Student: The target is a bacterial Holliday junction resolvase: MGLKSRNKGKTGEREIALIVSDLTGWTVRRKVRQLDGESDLEGVPGWCIEVKRHATATRGEVSDWWLQATMQATSEKALPVLFYRKDRDEWRAVWALGQQLGVNTAENWLRYEWAIEGSIAAWAAVAREIANLKEAA

The starting design is a 67-residue minibinder: RSLEELAGALFRLFNSEDADNDPELRRKRREMLAIAAEYRRTGDEREFRRRYEARGEEIIRYVERRR

The predicted pose of the binder on its target:
Amino acid sequence: MGLKSRNKGKTGEREIALIVSDLTGWTVRRKVRQLDGESDLEGVPGWCIEVKRHATATRGEVSDWWLQATMQATSEKALPVLFYRKDRDEWRAVWALGQQLGVNTAENWLRYEWAIEGSIAAWAAVAREIANLKEAA
Amino acid sequence: RSLEELAGALFRLFNSEDADNDPELRRKRREMLAIAAEYRRTGDEREFRRRYEARGEEIIRYVERRR
């Protein structure tokens, strides 16, 4: 049943929704689609969220996932964040260093070598600060 | 250029006042959204990268010729 499940990605999305809701106070939910497949999260305005839950997460794999997250975010006019978790490890978050430094105009700020990788809590602190700045403006 | 560099250039472009003031550029951005939506529906990463690159480069060329 759960051992042969292909729901690892769906479970990962639910886990992230709960963690982010707890850290931010926002109501974050897994976005449900009519067709099968991975769904984005909703309830995090301004962010395009990519969630990857796999057995492994090599540097090359994470770099590829980050690229796809940035390409999707660019199309949505949103900021990218990648949450990933490999077996027997904790969730990690990847987001743009340029977002924290205000270097949004540099062409390469979305490259993986310009990304920050840390905890979901660290990303959530950044996300809350960005939301507070937009509210004050 | 790399796909990373293309994505960065497009992000900067789409978040500029120039993008807000050009109806054709707004339409082209919506086409990119459609590419992302199709990817979410199909999961075809190779086709997504191919379409993203082709349309993204077209947008950059459009902006360059517009000047």
């Amino acid at each position: 049943m759960g051992l042969k499940s292909r729901n690892k990605g769906k479970t990962g999305e639910r886990e992230i929704a709960l963690i982010v809701s707890d850290l931010t106070g926002w109501t974050v939910r897994r976005k449900v689609r009519q067709l099968d497949g991975e769904s984005d999260l909703e309830g995090v305005p301004g962010w395009c969220i990519e969630v990857k839950r796999h057995a492994t997460a090599t540097r090359g794999e994470v770099s590829d996932w980050w690229l796809q997250a940035t390409m999707q975010a660019t199309s949505e006019k949103a900021l990218p964040v990648l949450f990933y978790r490999k077996d027997r490890d904790e969730w990690r978050a990847v987001w743009a260093l340029g977002q924290q430094l205000g270097v949004n105009t540099a062409e390469n700020w979305l490259r993986y070598e310009w990304a920050i990788e840390g905890s979901i809590a660290a990303w959530a602190a950044v996300a809350r600060e960005i939301a507070n700045l937009k509210e004050a403006a | 250029r790399s796909l990373e560099e293309l994505a960065g250039a497009l992000f900067r472009l789409f978040n500029s006042e120039d993008a807000d003031n050009d109806p054709e550029l707004r339409r082209k951005r919506r086409e990119m959204l459609a590419i992302a939506a199709e990817y979410r529906r199909t999961g075809d990463e190779r086709e997504f990268r191919r379409r993203y690159e082709a349309r993204g480069e077209e947008i950059i060329r459009y902006v360059e010729r517009r000047r």

Where do they meet?

Tutor: Mainly along the target helix bearing Asp64, Leu67, Gln68, Met71 and Thr74, and at nearby loops bearing Lys77, Glu107 and Arg111. All structures and outcomes here are computed, not measured, so real binding may differ.

Student: Suppose someone swaps A9R into the binder. Is that an upgrade?

Tutor: Yes, a predicted upgrade, and it is kept. In helix 1, both alanine and arginine only graze target Glu107, so the contacts don't explain the gain.

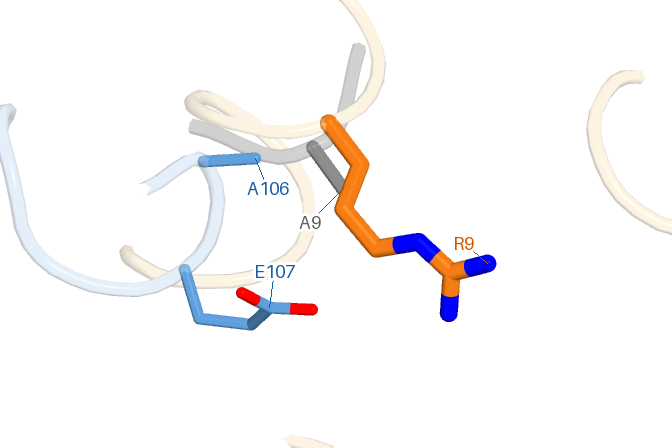
A9R beside target Ala106 and Glu107, with the old side chain gray, the new one orange and target residues blue. In every panel, a dashed line is a polar contact in that particular model; a bond that most other predictions lack is treated as absent in the text.

Student: Would trading the best design so far for the R29I mutant improve it?

Tutor: No, a large setback is predicted. Binder Arg29, in helix 3, hydrogen-bonds to the backbone of target Ser75 and rests against Lys77. Isoleucine's side chain cannot make that bond, perhaps why the mutant has no reliable placement.

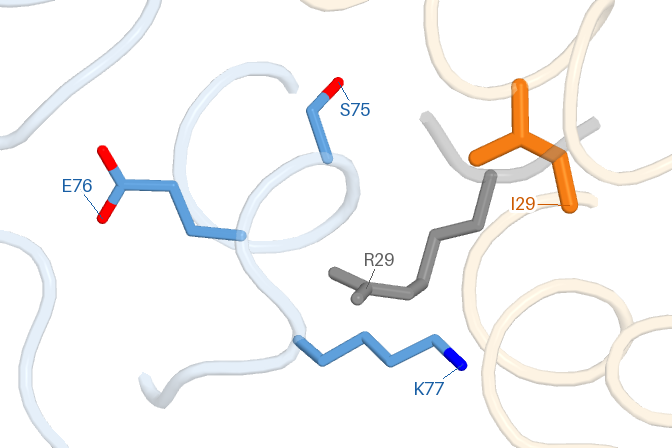
R29I near target Ser75, Glu76 and Lys77.

Student: Do R40Q and R49F together strengthen or weaken the complex?

Tutor: They weaken it greatly in the model, leaving the pose uncertain. Binder Arg40 and Arg49 form salt bridges with target Glu76 and Asp64, respectively. Both charges disappear together, so neither mutation can be singled out.

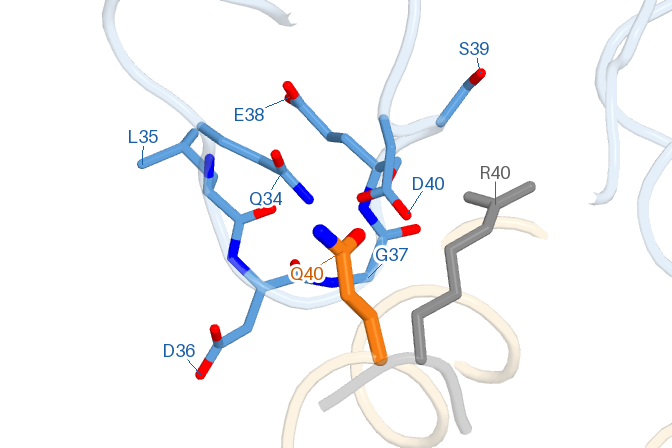
R40Q laid onto the earlier pose, near target Gln34 through Asp40.

Student: Would Y39W be an upgrade for binding?

Tutor: No, a steep predicted downgrade. Tyr39, in binder helix 3, lies against target Gln72. With tryptophan no dependable pose emerges, possibly because the larger ring doesn't fit.

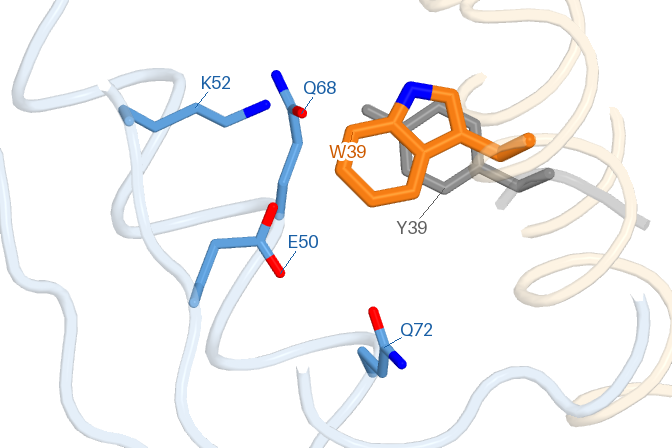
Y39W among target Glu50, Lys52, Gln68 and Gln72.

Student: Would switching to Y52M improve our hit?

Tutor: No, the model gives a major setback and cannot settle the binder. In helix 4, Tyr52 covers target Met71 and hydrogen-bonds to Thr74. Methionine is hydrophobic too, but lacks the ring and hydroxyl that seem to suit this pair.

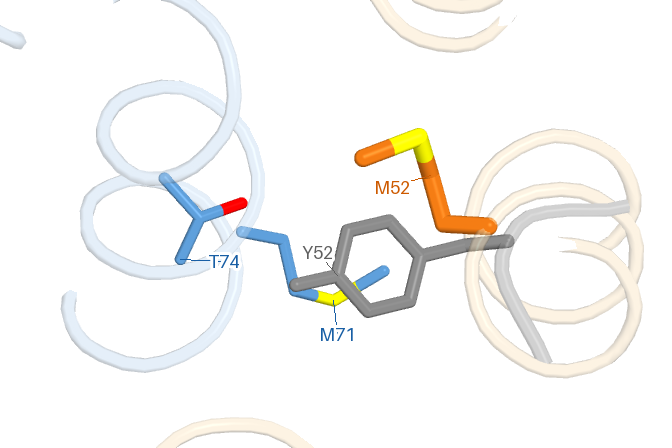
Y52M laid onto the earlier pose, beside target Met71 and Thr74.

Student: Does R40Y strengthen or weaken the complex?

Tutor: It is expected to weaken it severely. Binder Arg40 touches target Glu38, hydrogen-bonds to Gln72 and pairs with Glu76, whereas tyrosine leaves the docking in doubt. These acidic surroundings appear to want a positive charge.

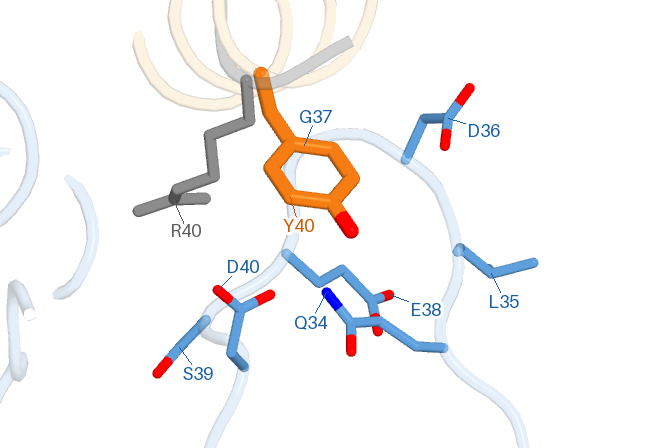
R40Y laid onto the earlier pose, near target Gln34 through Asp40.

Student: Suppose F11Y and R12L go in together. An upgrade?

Tutor: Yes, a computed upgrade, and both are carried forward. In helix 1, Phe11 contacts target Thr74 and Trp109; tyrosine keeps those and adds Ala78 and Leu79. Binder Leu12 nestles against target Asn104 and Ala106, which arginine only brushes. The backbone of binder Gly8 also gains a hydrogen bond to target Trp109, though binder Phe48 leaves target Gln68. Closer packing probably helps, but the credit can't be divided.

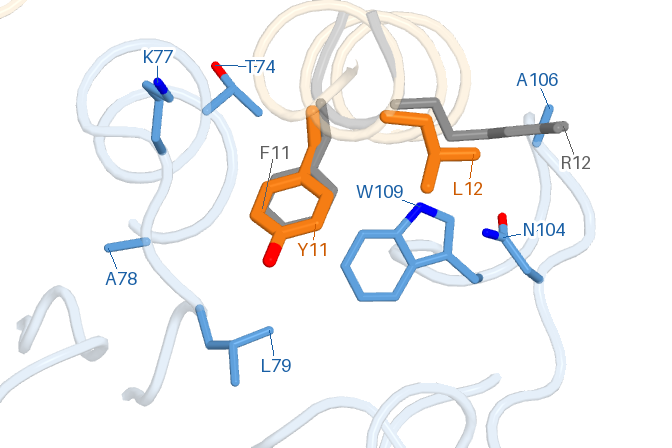
F11Y and R12L near target Thr74, Ala78, Leu79, Asn104, Ala106 and Trp109.

Student: Would L10R improve on the best design so far?

Tutor: No, it is a large predicted setback, with no trustworthy pose. Binder Leu10 only skims target Thr74, so contacts explain little. A charge may disturb the packing around helix 1.

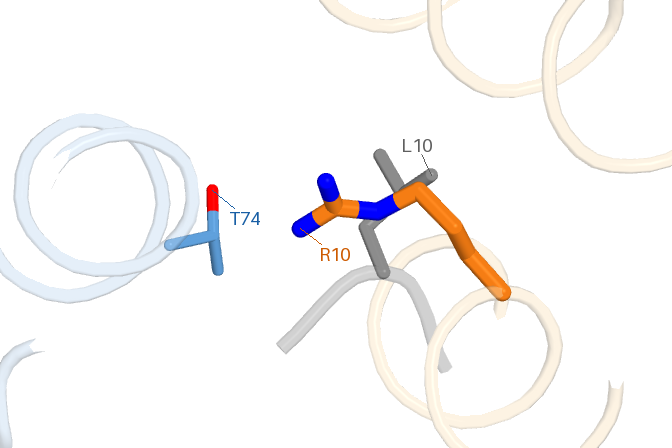
L10R laid onto the earlier pose, beside target Thr74.

Student: Does N15I tighten or loosen the complex?

Tutor: Neither, by prediction, so binder Asn15 stays. Both side chains lean on target Lys77, suggesting this contact needs no amide. Binder Tyr11 also reaches that lysine, but binder Arg29 brings a like charge near it.

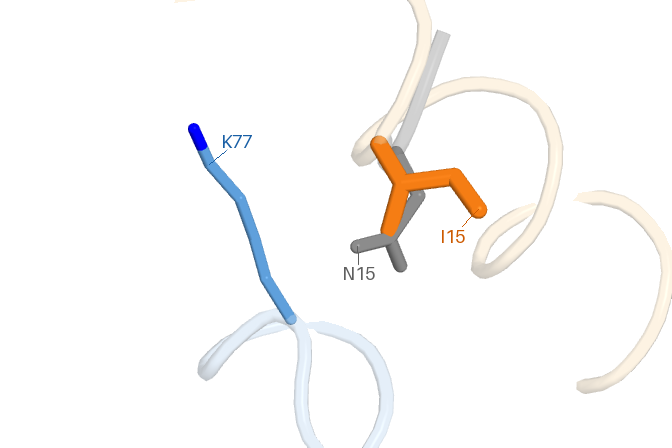
N15I beside target Lys77.

Student: Suppose someone swaps in E45R. Is that an upgrade?

Tutor: Yes, the model favors it, and it is kept. Glu45, in binder helix 4, hydrogen-bonds to target Gln68. Arginine instead forms a salt bridge with target Asp64, bonds to the Gly60 backbone and touches Glu61, so reversing the charge plausibly suits this acidic patch. The pose also shifts: binder Glu4 gains a hydrogen bond to target Ser63 and binder Leu10 meets target Met71, while binder Gly8 loses its bond.

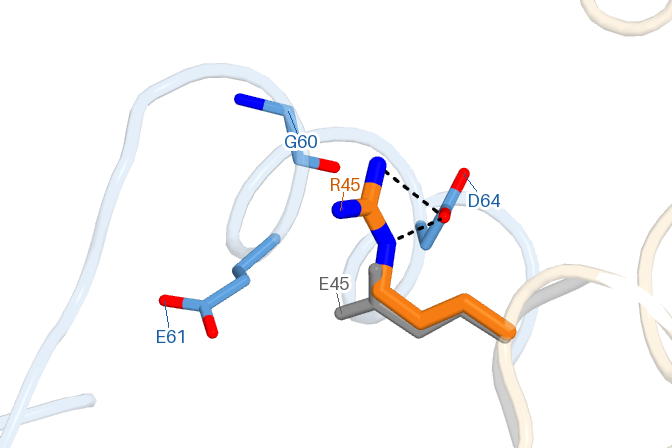
E45R near target Gly60, Glu61 and Asp64, with the old binder laid onto the new pose.

Student: Would moving to the R40K mutant improve our hit?

Tutor: Yes, a predicted improvement, and it becomes the best design so far. In the current pose, binder Arg40 pairs with target Glu13, Asp40 and Glu50. Lysine keeps the bridges to Asp40 and Glu50. Its smaller charged tip may fit better, though the contacts alone don't explain the gain.

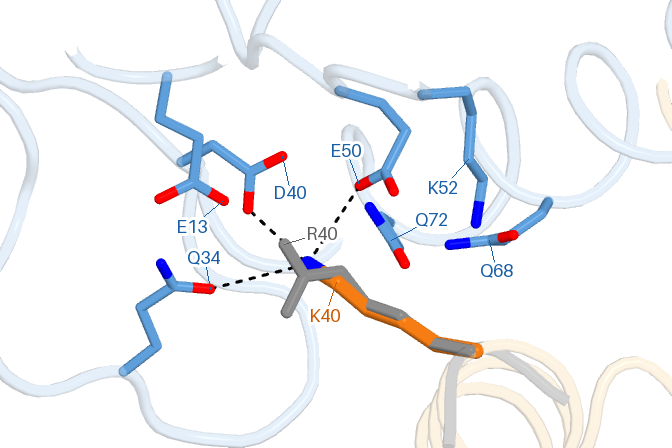
R40K near target Glu13, Asp40, Glu50 and Lys52.

Student: Does L12N strengthen or weaken the complex?

Tutor: It does neither in the model, so binder Leu12 remains. Leucine now only grazes target Asn104 and Ala106, while asparagine hydrogen-bonds to target Trp109 and the Asn104 backbone. Those bonds may merely replace bonds to water.

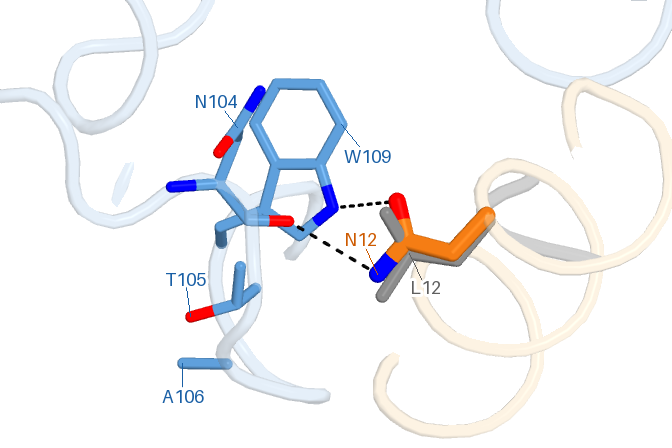
L12N near target Asn104, Thr105, Ala106 and Trp109.

Student: Would K40I be an upgrade?

Tutor: No, a sharp predicted downgrade, with the binder's placement unresolved. Isoleucine cannot replace the salt bridges to target Asp40 and Glu50. As with tyrosine here, the missing positive charge is the likely cause.

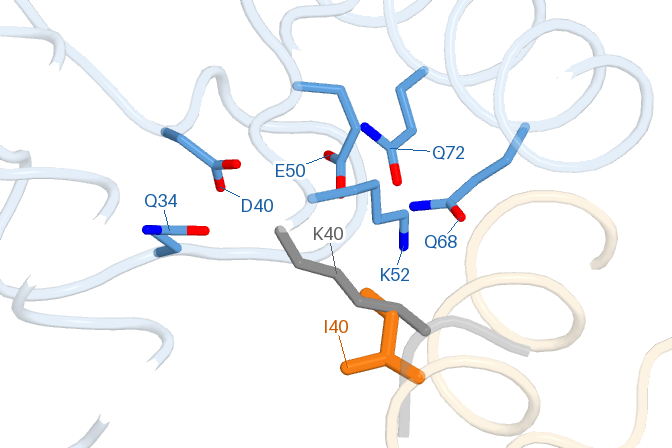
K40I laid onto the earlier pose, near target Asp40, Glu50 and Lys52.

Student: Would the L33A mutant improve on the best design so far?

Tutor: No, a major setback is expected. In helix 3, Leu33 sits against target Met71, Gln72 and Ser75, while alanine scarcely reaches Asp36 and Ser75. Binder Glu4 also loses its bonds to target Ser63 and Arg111, and binder Leu10 leaves target Met71. Leucine's bulk seems to help seat the whole binder.

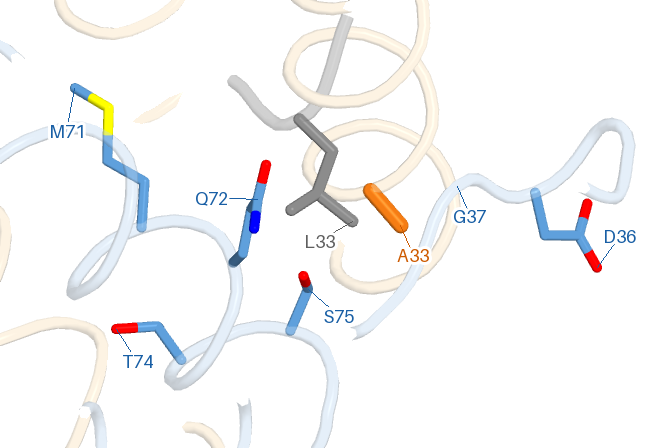
L33A near target Asp36, Met71, Gln72 and Ser75.

Student: Do D20Y and A37R strengthen or weaken the complex?

Tutor: They are predicted to weaken it. Asp20, in binder helix 2, forms a salt bridge with target Lys77, which tyrosine hardly reaches. Binder position 37 touches target Asp36 as either alanine or arginine. The lost bridge is a plausible cause, but this mutant doesn't isolate it.

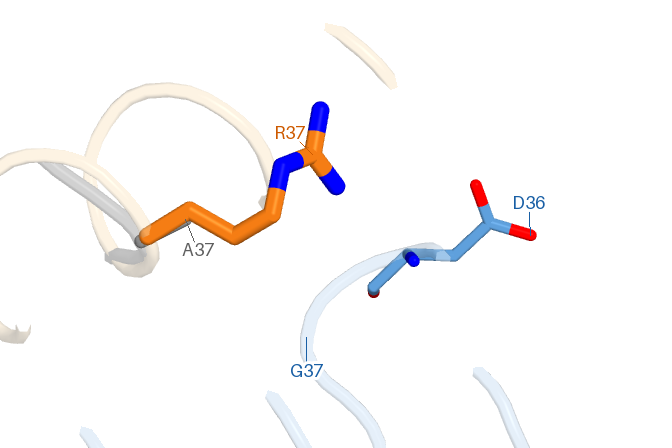
A37R beside target Asp36 and Gly37.

Student: Suppose E4D and S16W go in. An upgrade?

Tutor: No, a computed downgrade. At binder position 4, the shorter aspartate keeps the bridge to target Arg111 but trades the Ser63 hydrogen bond for backbone bonds at Tyr112 and Glu113, close to Glu113's negative charge. Ser16, in a binder loop, brushes target Lys77, while tryptophan finds no lasting contact. Either mutation could be responsible.

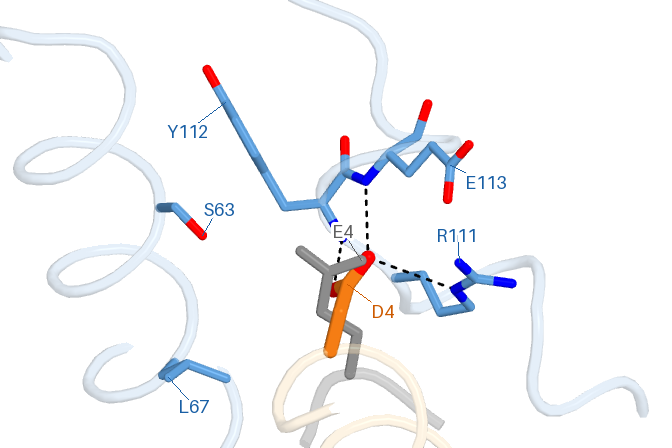
E4D near target Ser63, Arg111, Tyr112 and Glu113.

Student: Would switching to R9Y improve our hit?

Tutor: No, it is predicted to be a lateral change, so binder Arg9 stays. Arginine by now forms a salt bridge with target Glu107, and tyrosine has no stable contact. That bridge apparently contributes little.

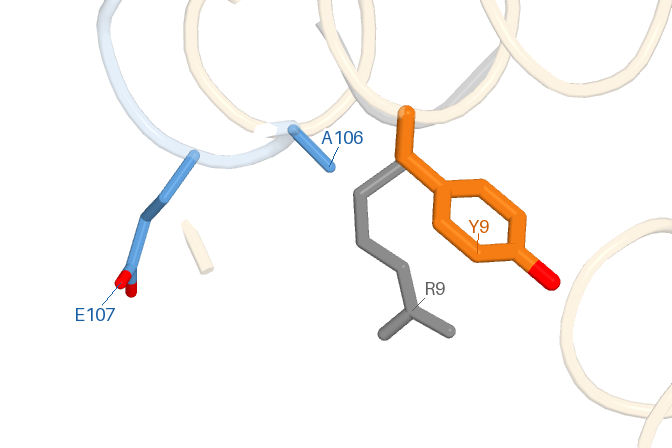
R9Y beside target Ala106 and Glu107.

Student: Do L10M and F48D strengthen or weaken the complex?

Tutor: They weaken the modelled complex greatly. Binder Leu10 presses on target Met71, whereas methionine only skims Thr74. Binder Phe48 covers target Leu67 and Gln68, whereas aspartate holds on to nothing. The pose shifts, and binder Glu4 loses its bridge to target Arg111. Lost hydrophobic packing probably matters, though each mutation's share is unknown.

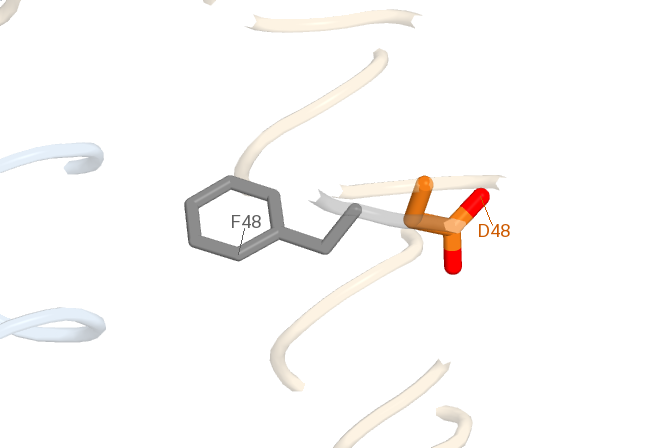
F48D, with the old binder laid onto the new pose.

Student: Which design comes out best overall?

Tutor: The one carrying A9R, F11Y, R12L, R40K and E45R. It is predicted to be far better than the start, with a confidently modelled interface. Its sequence is: RSLEELAGRLYLLFNSEDADNDPELRRKRREMLAIAAEYKRTGDRREFRRRYEARGEEIIRYVERRR

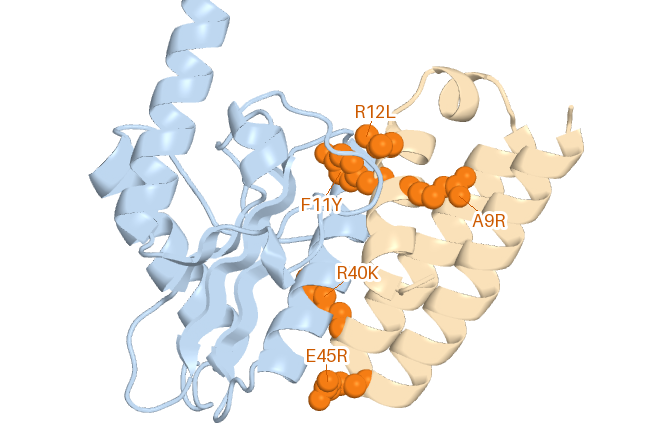
The final complex, with the target pale blue, the binder pale orange and side chains that differ from the start as orange spheres.

Student: So what does this target want from a binder?

Tutor: The predictions favor hydrophobic and aromatic side chains along the target helix around Leu67 and Met71. Binder Leu33, Tyr39 and Tyr52 are the clearest cases, with Leu10 and probably Phe48 supporting them. Tyr11 with Leu12 is favored as a pair, and the tyrosine ends up hydrogen-bonded to target Gln99 and the Ala78 backbone.

They also favor positive charge facing the acidic patches: binder Lys40 at target Asp40 and Glu50, and binder Arg45 at target Asp64. Binder Arg29 looks worth keeping, as do Glu4, Asp20 and Arg49, though evidence for those three comes only from paired mutations. Binder positions 9, 12 and 15 tolerate some variety.

The predictions disfavor an uncharged residue at binder position 40, arginine at 10, isoleucine at 29, a small side chain at 33, a larger ring at 39 and replacing the tyrosine at 52 with methionine.